Engineer: The target is ferredoxin from Alcaligenaceae: MTHPRHPDLPLTLPPGVEPYGRSPDFTPDTLPTALQTDHATAAGVWGRLQVQAGRLRYQLAQSPDVSVELAAGESLIIAPEIRHRVAFIEPGQFHIEFCRLPRQGESA

The starting minibinder is: MLFTNLTEEQAKRAAEFLRKRYGDKGEVEIVFSKNLGKWFAFFFAKKPLLRIYLRRAAREAVEELRKRGLPVDPSQVLPDPFRR

This is the structural model for those sequences.
Amino acid sequence: MTHPRHPDLPLTLPPGVEPYGRSPDFTPDTLPTALQTDHATAAGVWGRLQVQAGRLRYQLAQSPDVSVELAAGESLIIAPEIRHRVAFIEPGQFHIEFCRLPRQGESA
Amino acid sequence: MLFTNLTEEQAKRAAEFLRKRYGDKGEVEIVFSKNLGKWFAFFFAKKPLLRIYLRRAAREAVEELRKRGLPVDPSQVLPDPFRR
Repeated sequence: MTHPRHPDLPLTLPPGVEPYGRSPDFTPDTLPTALQTDHATAAGVWGRLQVQAGRLRYQLAQSPDVSVELAAGESLIIAPEIRHRVAFIEPGQFHIEFCRLPRQGESA
Repeated sequence: MLFTNLTEEQAKRAAEFLRKRYGDKGEVEIVFSKNLGKWFAFFFAKKPLLRIYLRRAAREAVEELRKRGLPVDPSQVLPDPFRR
């Protein structure tokens, strides 16, 4: 079994980047079309994509040959502003944890 | 923009407000997360919008919910986690 991550994809979040919200659990019936076409997280916003069931393809928009398939229990880091899309290969469920650096002066 | 961990009533009212006020600027979807037992409301802008504009729209939706007796905590509101 080969590692599902490409060398140009982050393996872990940078130090200090922390969760601040999450998506619903998406299924094939609930995954918005907007996430199945080219999109990105905003500047400074990281995503931790976590698959609970099925199989999901994550594909870079600028380099379509760069894609990763994720099965249950696998995760992937989405770097800010990197355009991508996702699609279910096998029906299942995943969610995204949104992460960022705490704002200056908020972590007193 | 994303509203997290809503009741069904909160999601429907937020979506109703956003569609009525901002429907020409983007698309609104509400999603039920079965495992969480909670609703989420998305606003997907048709084109890139300034962060301050998205924050204003989110504040207006929060105020509408508050006026209807359906308040949300600020931590439930992510004004701009996605773009395009």

Analyst: All structures and binding outcomes here are predictions, with no affinity measurements behind them.

Engineer: What do the binder swaps S33D, on the second strand, and F82M, in the C-terminal loop, do?

Analyst: The mutant ranks higher than the start and becomes the reference. D33 keeps serine's hydrogen bond to the backbone of target D25 and adds a salt bridge to target R22, which may offset sitting near D25's negative charge. M82 covers target L35 and F98, as phenylalanine does. The bridge is a plausible gain, but neither swap is tested alone.

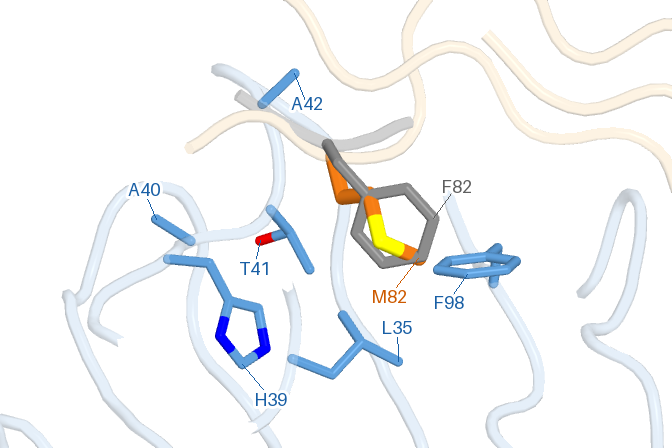
Binder swap F82M near target L35 and F98, with the old side chain gray, the new one orange and target residues blue. Each close-up shows one of several predicted models, with close polar atoms joined by dashes; the text counts only contacts that most of the models share.

Engineer: Next, F42L on the third strand, with P81A in the terminal loop?

Analyst: It ranks about level, so the reference stays. The smaller L42 keeps target F26 but loses P24. A81 still rests against target F98, and the backbone hydrogen bond to target A42 passes to binder D80. That handover may help the loop tolerate losing proline.

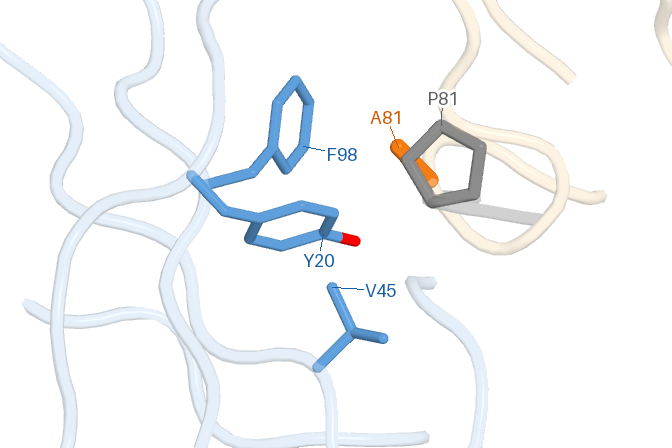
Binder swap P81A with target Y20, V45 and F98.

Engineer: How about four loop swaps: K47R, P48T, M82F and R84Q?

Analyst: This mutant ranks higher and is the new reference. The restored F82 meets the same target L35 and F98. R47 now lies against target R83 despite their shared charge, while T48 makes no lasting contact. Q84 only grazes the target, whereas arginine there touches target A34 and hydrogen-bonds to target R83. These contacts don't clearly explain the gain.

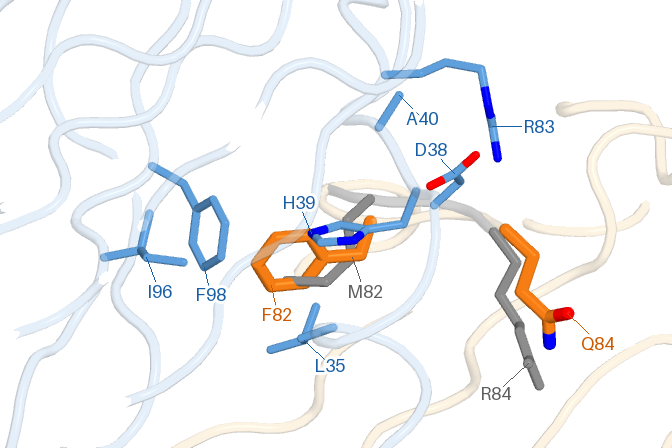
Binder swaps M82F and R84Q with target L35, D38, H39, R83 and F98.

Engineer: And E29D with D33S, both on the second strand?

Analyst: The pair ranks lower, and neither is kept. The shorter D29 hardly reaches target P32, which glutamate lies against. S33 hydrogen-bonds to target D25 but no longer packs against it. Relieving the repulsion between two aspartates might be expected to help, so lost packing or a lost attraction to target R22 may matter more.

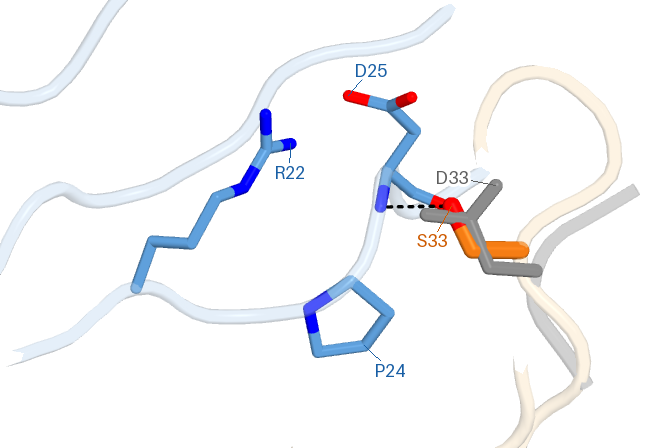
Binder swap D33S with target R22, P24 and D25.

Engineer: What about F40E on the third strand and R51E on the second helix?

Analyst: It ranks far lower and is dropped. F40 lies over target S23 and P24, whereas E40 just brushes G21 and R22. E51 loses arginine's hydrogen bond to the backbone of target A43, and the binder shifts position. A carboxylate is probably a poor substitute for a flat ring against proline, though either swap could contribute.

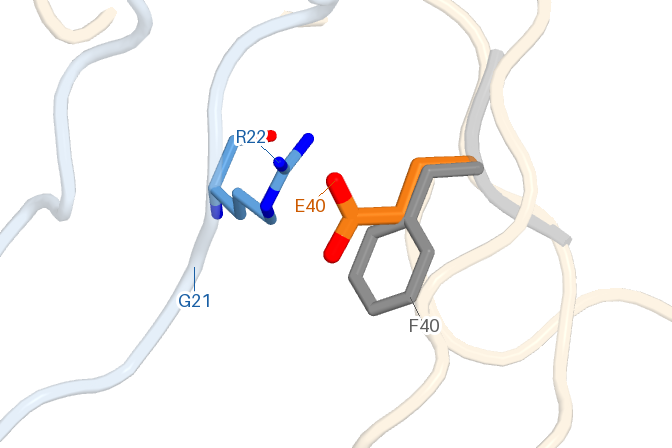
Binder swap F40E near target G21 and R22, with the old binder laid onto the new pose.

Engineer: Suppose the swaps are E29I and F40K.

Analyst: That mutant ranks far lower, leaving the reference in place. No reliable binding pose emerges, so the new contacts are unknown. In the reference, E29 touches target P32 and F40 covers target S23 and P24. A positive charge seems no better at 40 than a negative one, but I29's share is unclear.

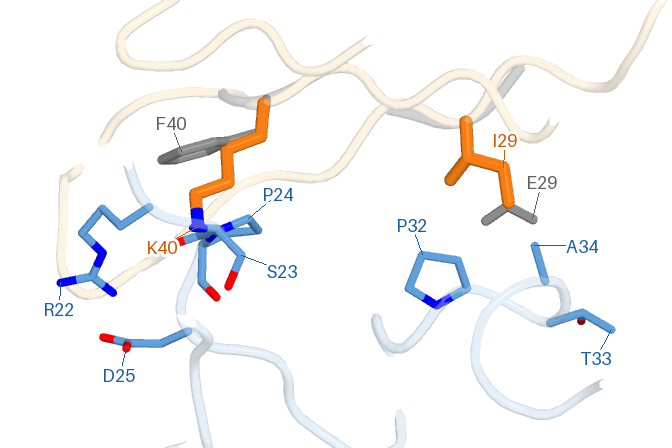
Binder swaps E29I and F40K near target S23, P24 and P32, with the mutant laid onto the reference pose.

Engineer: What happens with D33R, F40R, R47E and R83E in the binder?

Analyst: Together they rank far lower and are discarded. The model cannot place this binder with confidence. Its swaps disturb the contacts with target S23 to D25, and reverse the charge both beside target R83 and at the residue bonded to target A40's backbone. Losing F40 is a likely cause, among several.

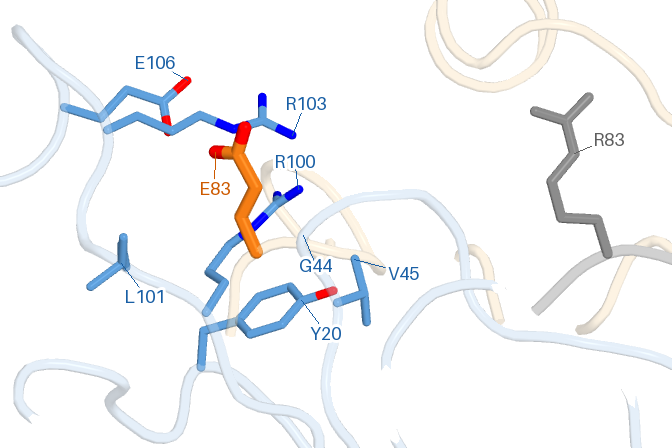
Binder swap R83E with target Y20, V45, R100 and R103, with the mutant laid onto the reference pose.

Engineer: How does L2F, on the first strand, fare with F44Y on the third?

Analyst: It ranks far lower, so the reference holds. F2 keeps leucine's contact with target F98 and adds R22. Y44, however, loses the hold that F44 has on target P32, A34 and L35. That nonpolar patch may have no room or partner for a hydroxyl, although L2F could also be costly.

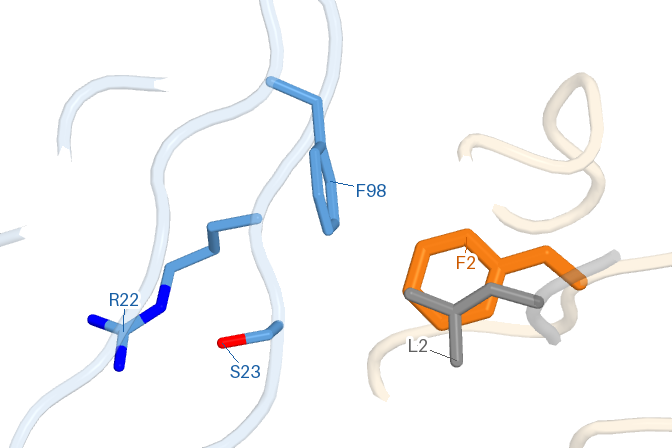
Binder swap L2F with target R22, S23 and F98.

Engineer: And F42Y together with P81F?

Analyst: The ranking is essentially unchanged, and so is the reference. Y42 preserves phenylalanine's packing on target P24 and F26. F81 reaches beyond target F98 to T41 and V45, and its backbone bonds to A42. Meanwhile binder R51 loses its bond to target A43, so gains and losses may cancel.

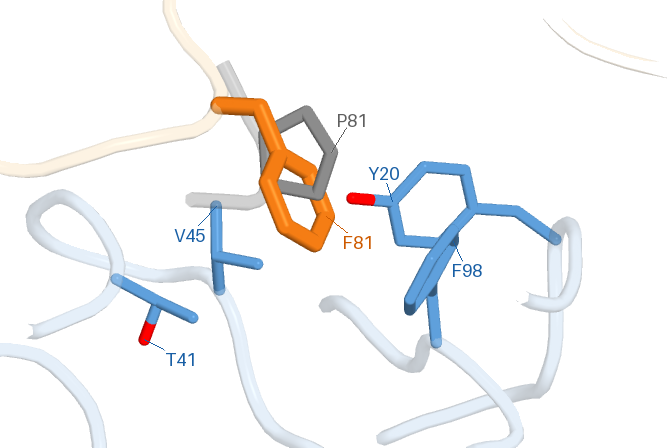
Binder swap P81F with target Y20, T41, V45 and F98.

Engineer: What of E27D, on the second strand, with binder R83K?

Analyst: These rank on a par with the reference and aren't carried forward. Neither acid at 27 holds on to the target. K83 keeps the backbone hydrogen bond to target A40 and adds packing and a salt bridge with target E81. The bridge brings no evident benefit, perhaps because water competes for such surface charges.

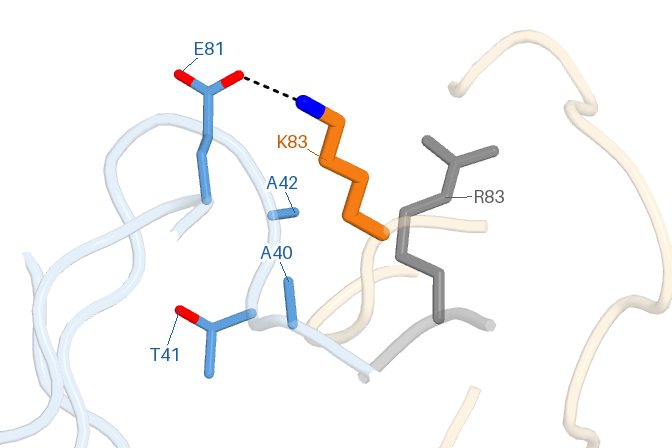
Binder swap R83K with target A40, T41, A42 and E81.

Engineer: Next are V31H on the second strand and L78A in the terminal loop.

Analyst: The mutant ranks far lower and is set aside. It has no dependable pose. In the reference, V31 sits against target P24 and T30, while L78 covers target Y20, G21 and F98. Histidine is bulkier and more polar than valine, and alanine lacks leucine's reach, so either could spoil the packing.

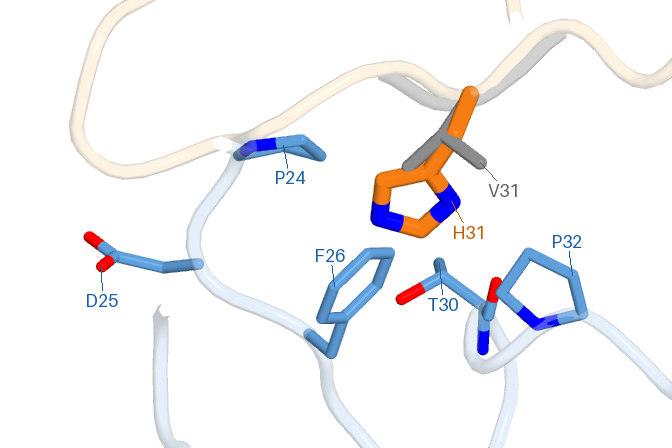
Binder swap V31H near target P24, F26 and T30, with the mutant laid onto the reference pose.

Engineer: What about F32Y, D33H, F40Q and F82Y?

Analyst: All four together rank far lower, and none stays. The binder moves: H33 leaves target P24 and D25 for G21 and R22, and Q40 trades its packing on S23 and P24 for G21 and hydrogen bonds to the Y20 and R22 backbone. Y32 loses a faint touch on target T30, while Y82 retains L35 and F98 and adds H39 and T41. The new polar bonds apparently cannot make up for the lost fit around P24.

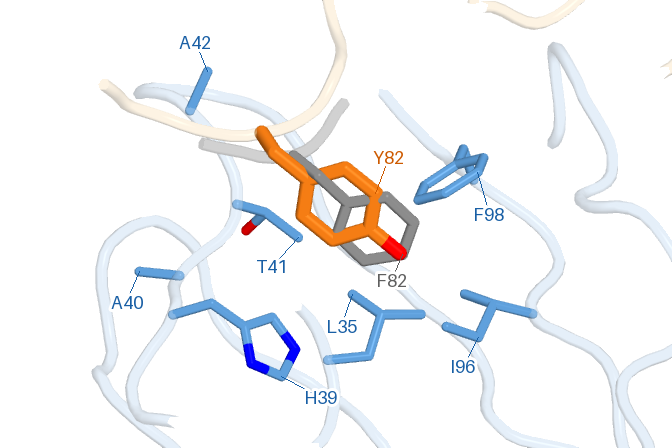
Binder swap F82Y with target L35, H39, T41 and F98.

Engineer: And E29D paired with R47E?

Analyst: This pair ranks about the same, so the reference continues. D29 again scarcely touches target P32. E47 loses arginine's contact with target R83 and forms no salt bridge, despite the opposite charge. Both positions look tolerant, which points to D33S as the likelier cost in the earlier E29D mutant.

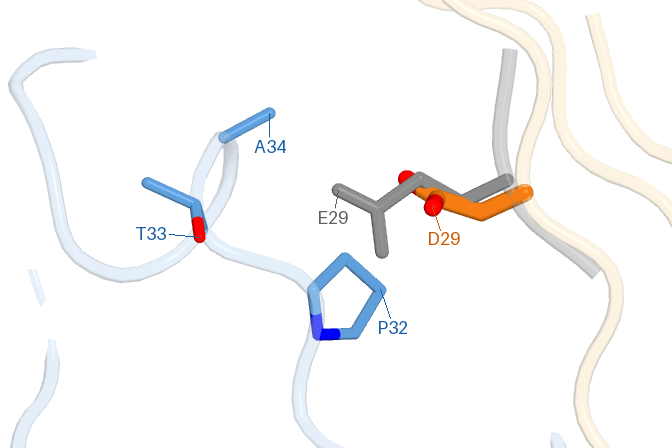
Binder swap E29D with target P32, T33 and A34.

Engineer: How does F40E do with Q84D, at the binder's last residue?

Analyst: It ranks far lower and is not adopted. No trustworthy pose is predicted. Q84 only skims target D38, H39 and R83 in the reference, so losing F40's cover of target S23 and P24 seems the larger change, though D84 might also repel D38.

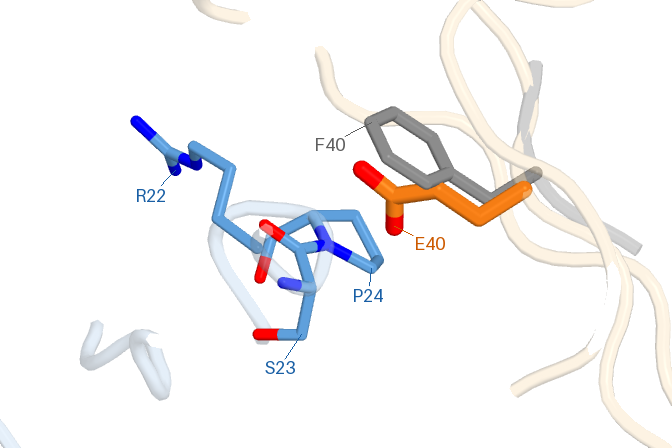
Binder swap F40E near target R22, S23 and P24, with the mutant laid onto the reference pose.

Engineer: What about R13A on the first helix, with P81S?

Analyst: The mutant ranks higher and takes over as the reference. Position 13 has no stable target contact with either residue. S81 keeps proline's contact with target F98 and gains a backbone hydrogen bond to A42. But F81 makes that bond too without a gain in rank, so it is at best a partial explanation, and R13A may contribute indirectly.

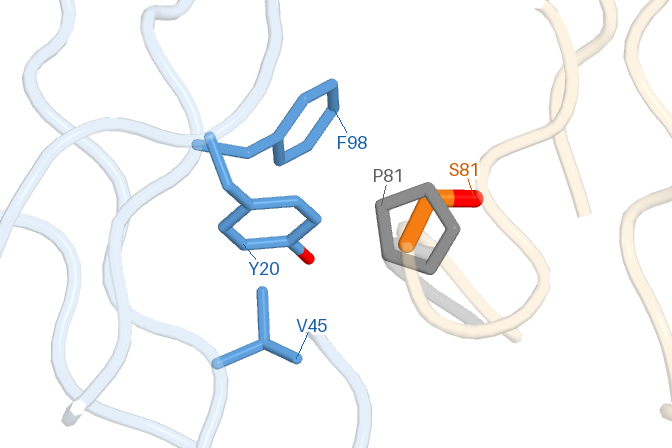
Binder swap P81S with target Y20, V45 and F98.

Engineer: And L2M, D33E, F42Y and R51Q?

Analyst: This combination ranks lower and isn't kept. M2 settles on target S23 and P24, where leucine makes only glancing contacts nearby. The longer E33 loses the bond to target D25's backbone, Y42 trades target P24 for P32, and Q51 loses the bond to target A43. Binder V31 and N35 also let go of the P24–D25 stretch. Since an earlier mutant tolerates Y42, disruption around 33 is a reasonable suspect.

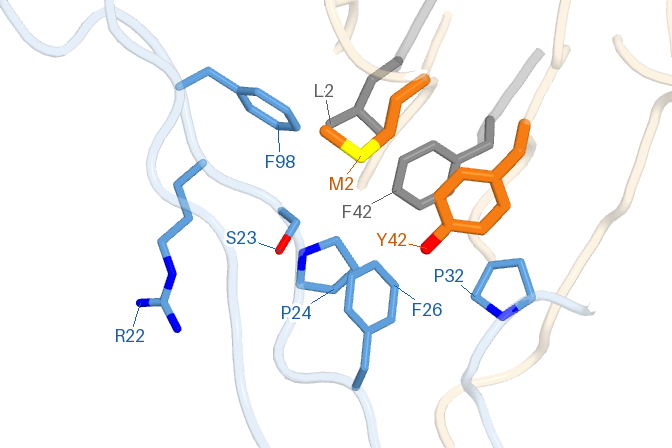
Binder swaps F42Y and L2M with target S23, P24, F26, P32 and F98.

Engineer: Which design is best overall?

Analyst: The current reference, carrying R13A, S33D, K47R, P48T, P81S and R84Q. It ranks far higher than the start, with a confidently predicted interface: MLFTNLTEEQAKAAAEFLRKRYGDKGEVEIVFDKNLGKWFAFFFAKRTLLRIYLRRAAREAVEELRKRGLPVDPSQVLPDSFRQ

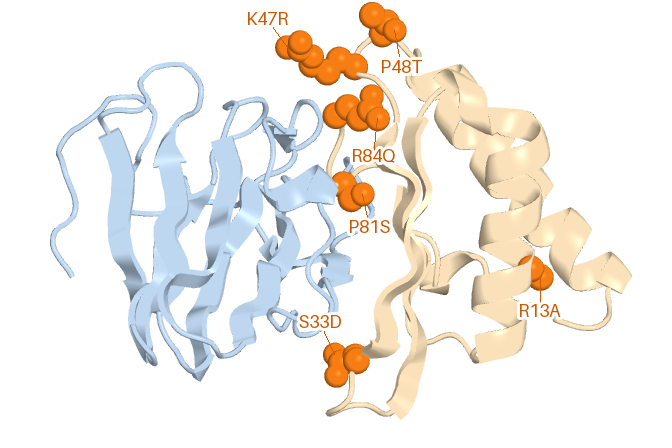
The final complex, with the target pale blue, the binder pale orange and side chains that differ from the start as orange spheres.

Engineer: So what does this target want from a binder?

Analyst: The predictions favor a nonpolar strand surface against the target's P24 to L35 stretch. That means phenylalanine at binder 40 over target S23 and P24, valine at 31 beside P24, and phenylalanine at 44 on P32, A34 and L35. Binder 42 accepts phenylalanine, leucine or tyrosine against target F26. At 33, aspartate bonded to target D25's backbone is favored, and mutants with serine, glutamate, histidine or arginine there all rank lower.

In the terminal loop, they favor leucine at binder 78 against target Y20 and G21, and a large hydrophobic residue at 82 against L35 and F98. Binder 81 and 83 supply backbone bonds to target A42 and A40 and tolerate some variety, with serine and arginine in the best design.

Above all, avoid charged or polar residues at binder 40, since every such mutant ranks far lower. Be wary of tyrosine at 44, histidine at 31 and alanine at 78. Because the swaps always come in groups, these assignments are inferences, but preserving the nonpolar packing looks more valuable than adding salt bridges.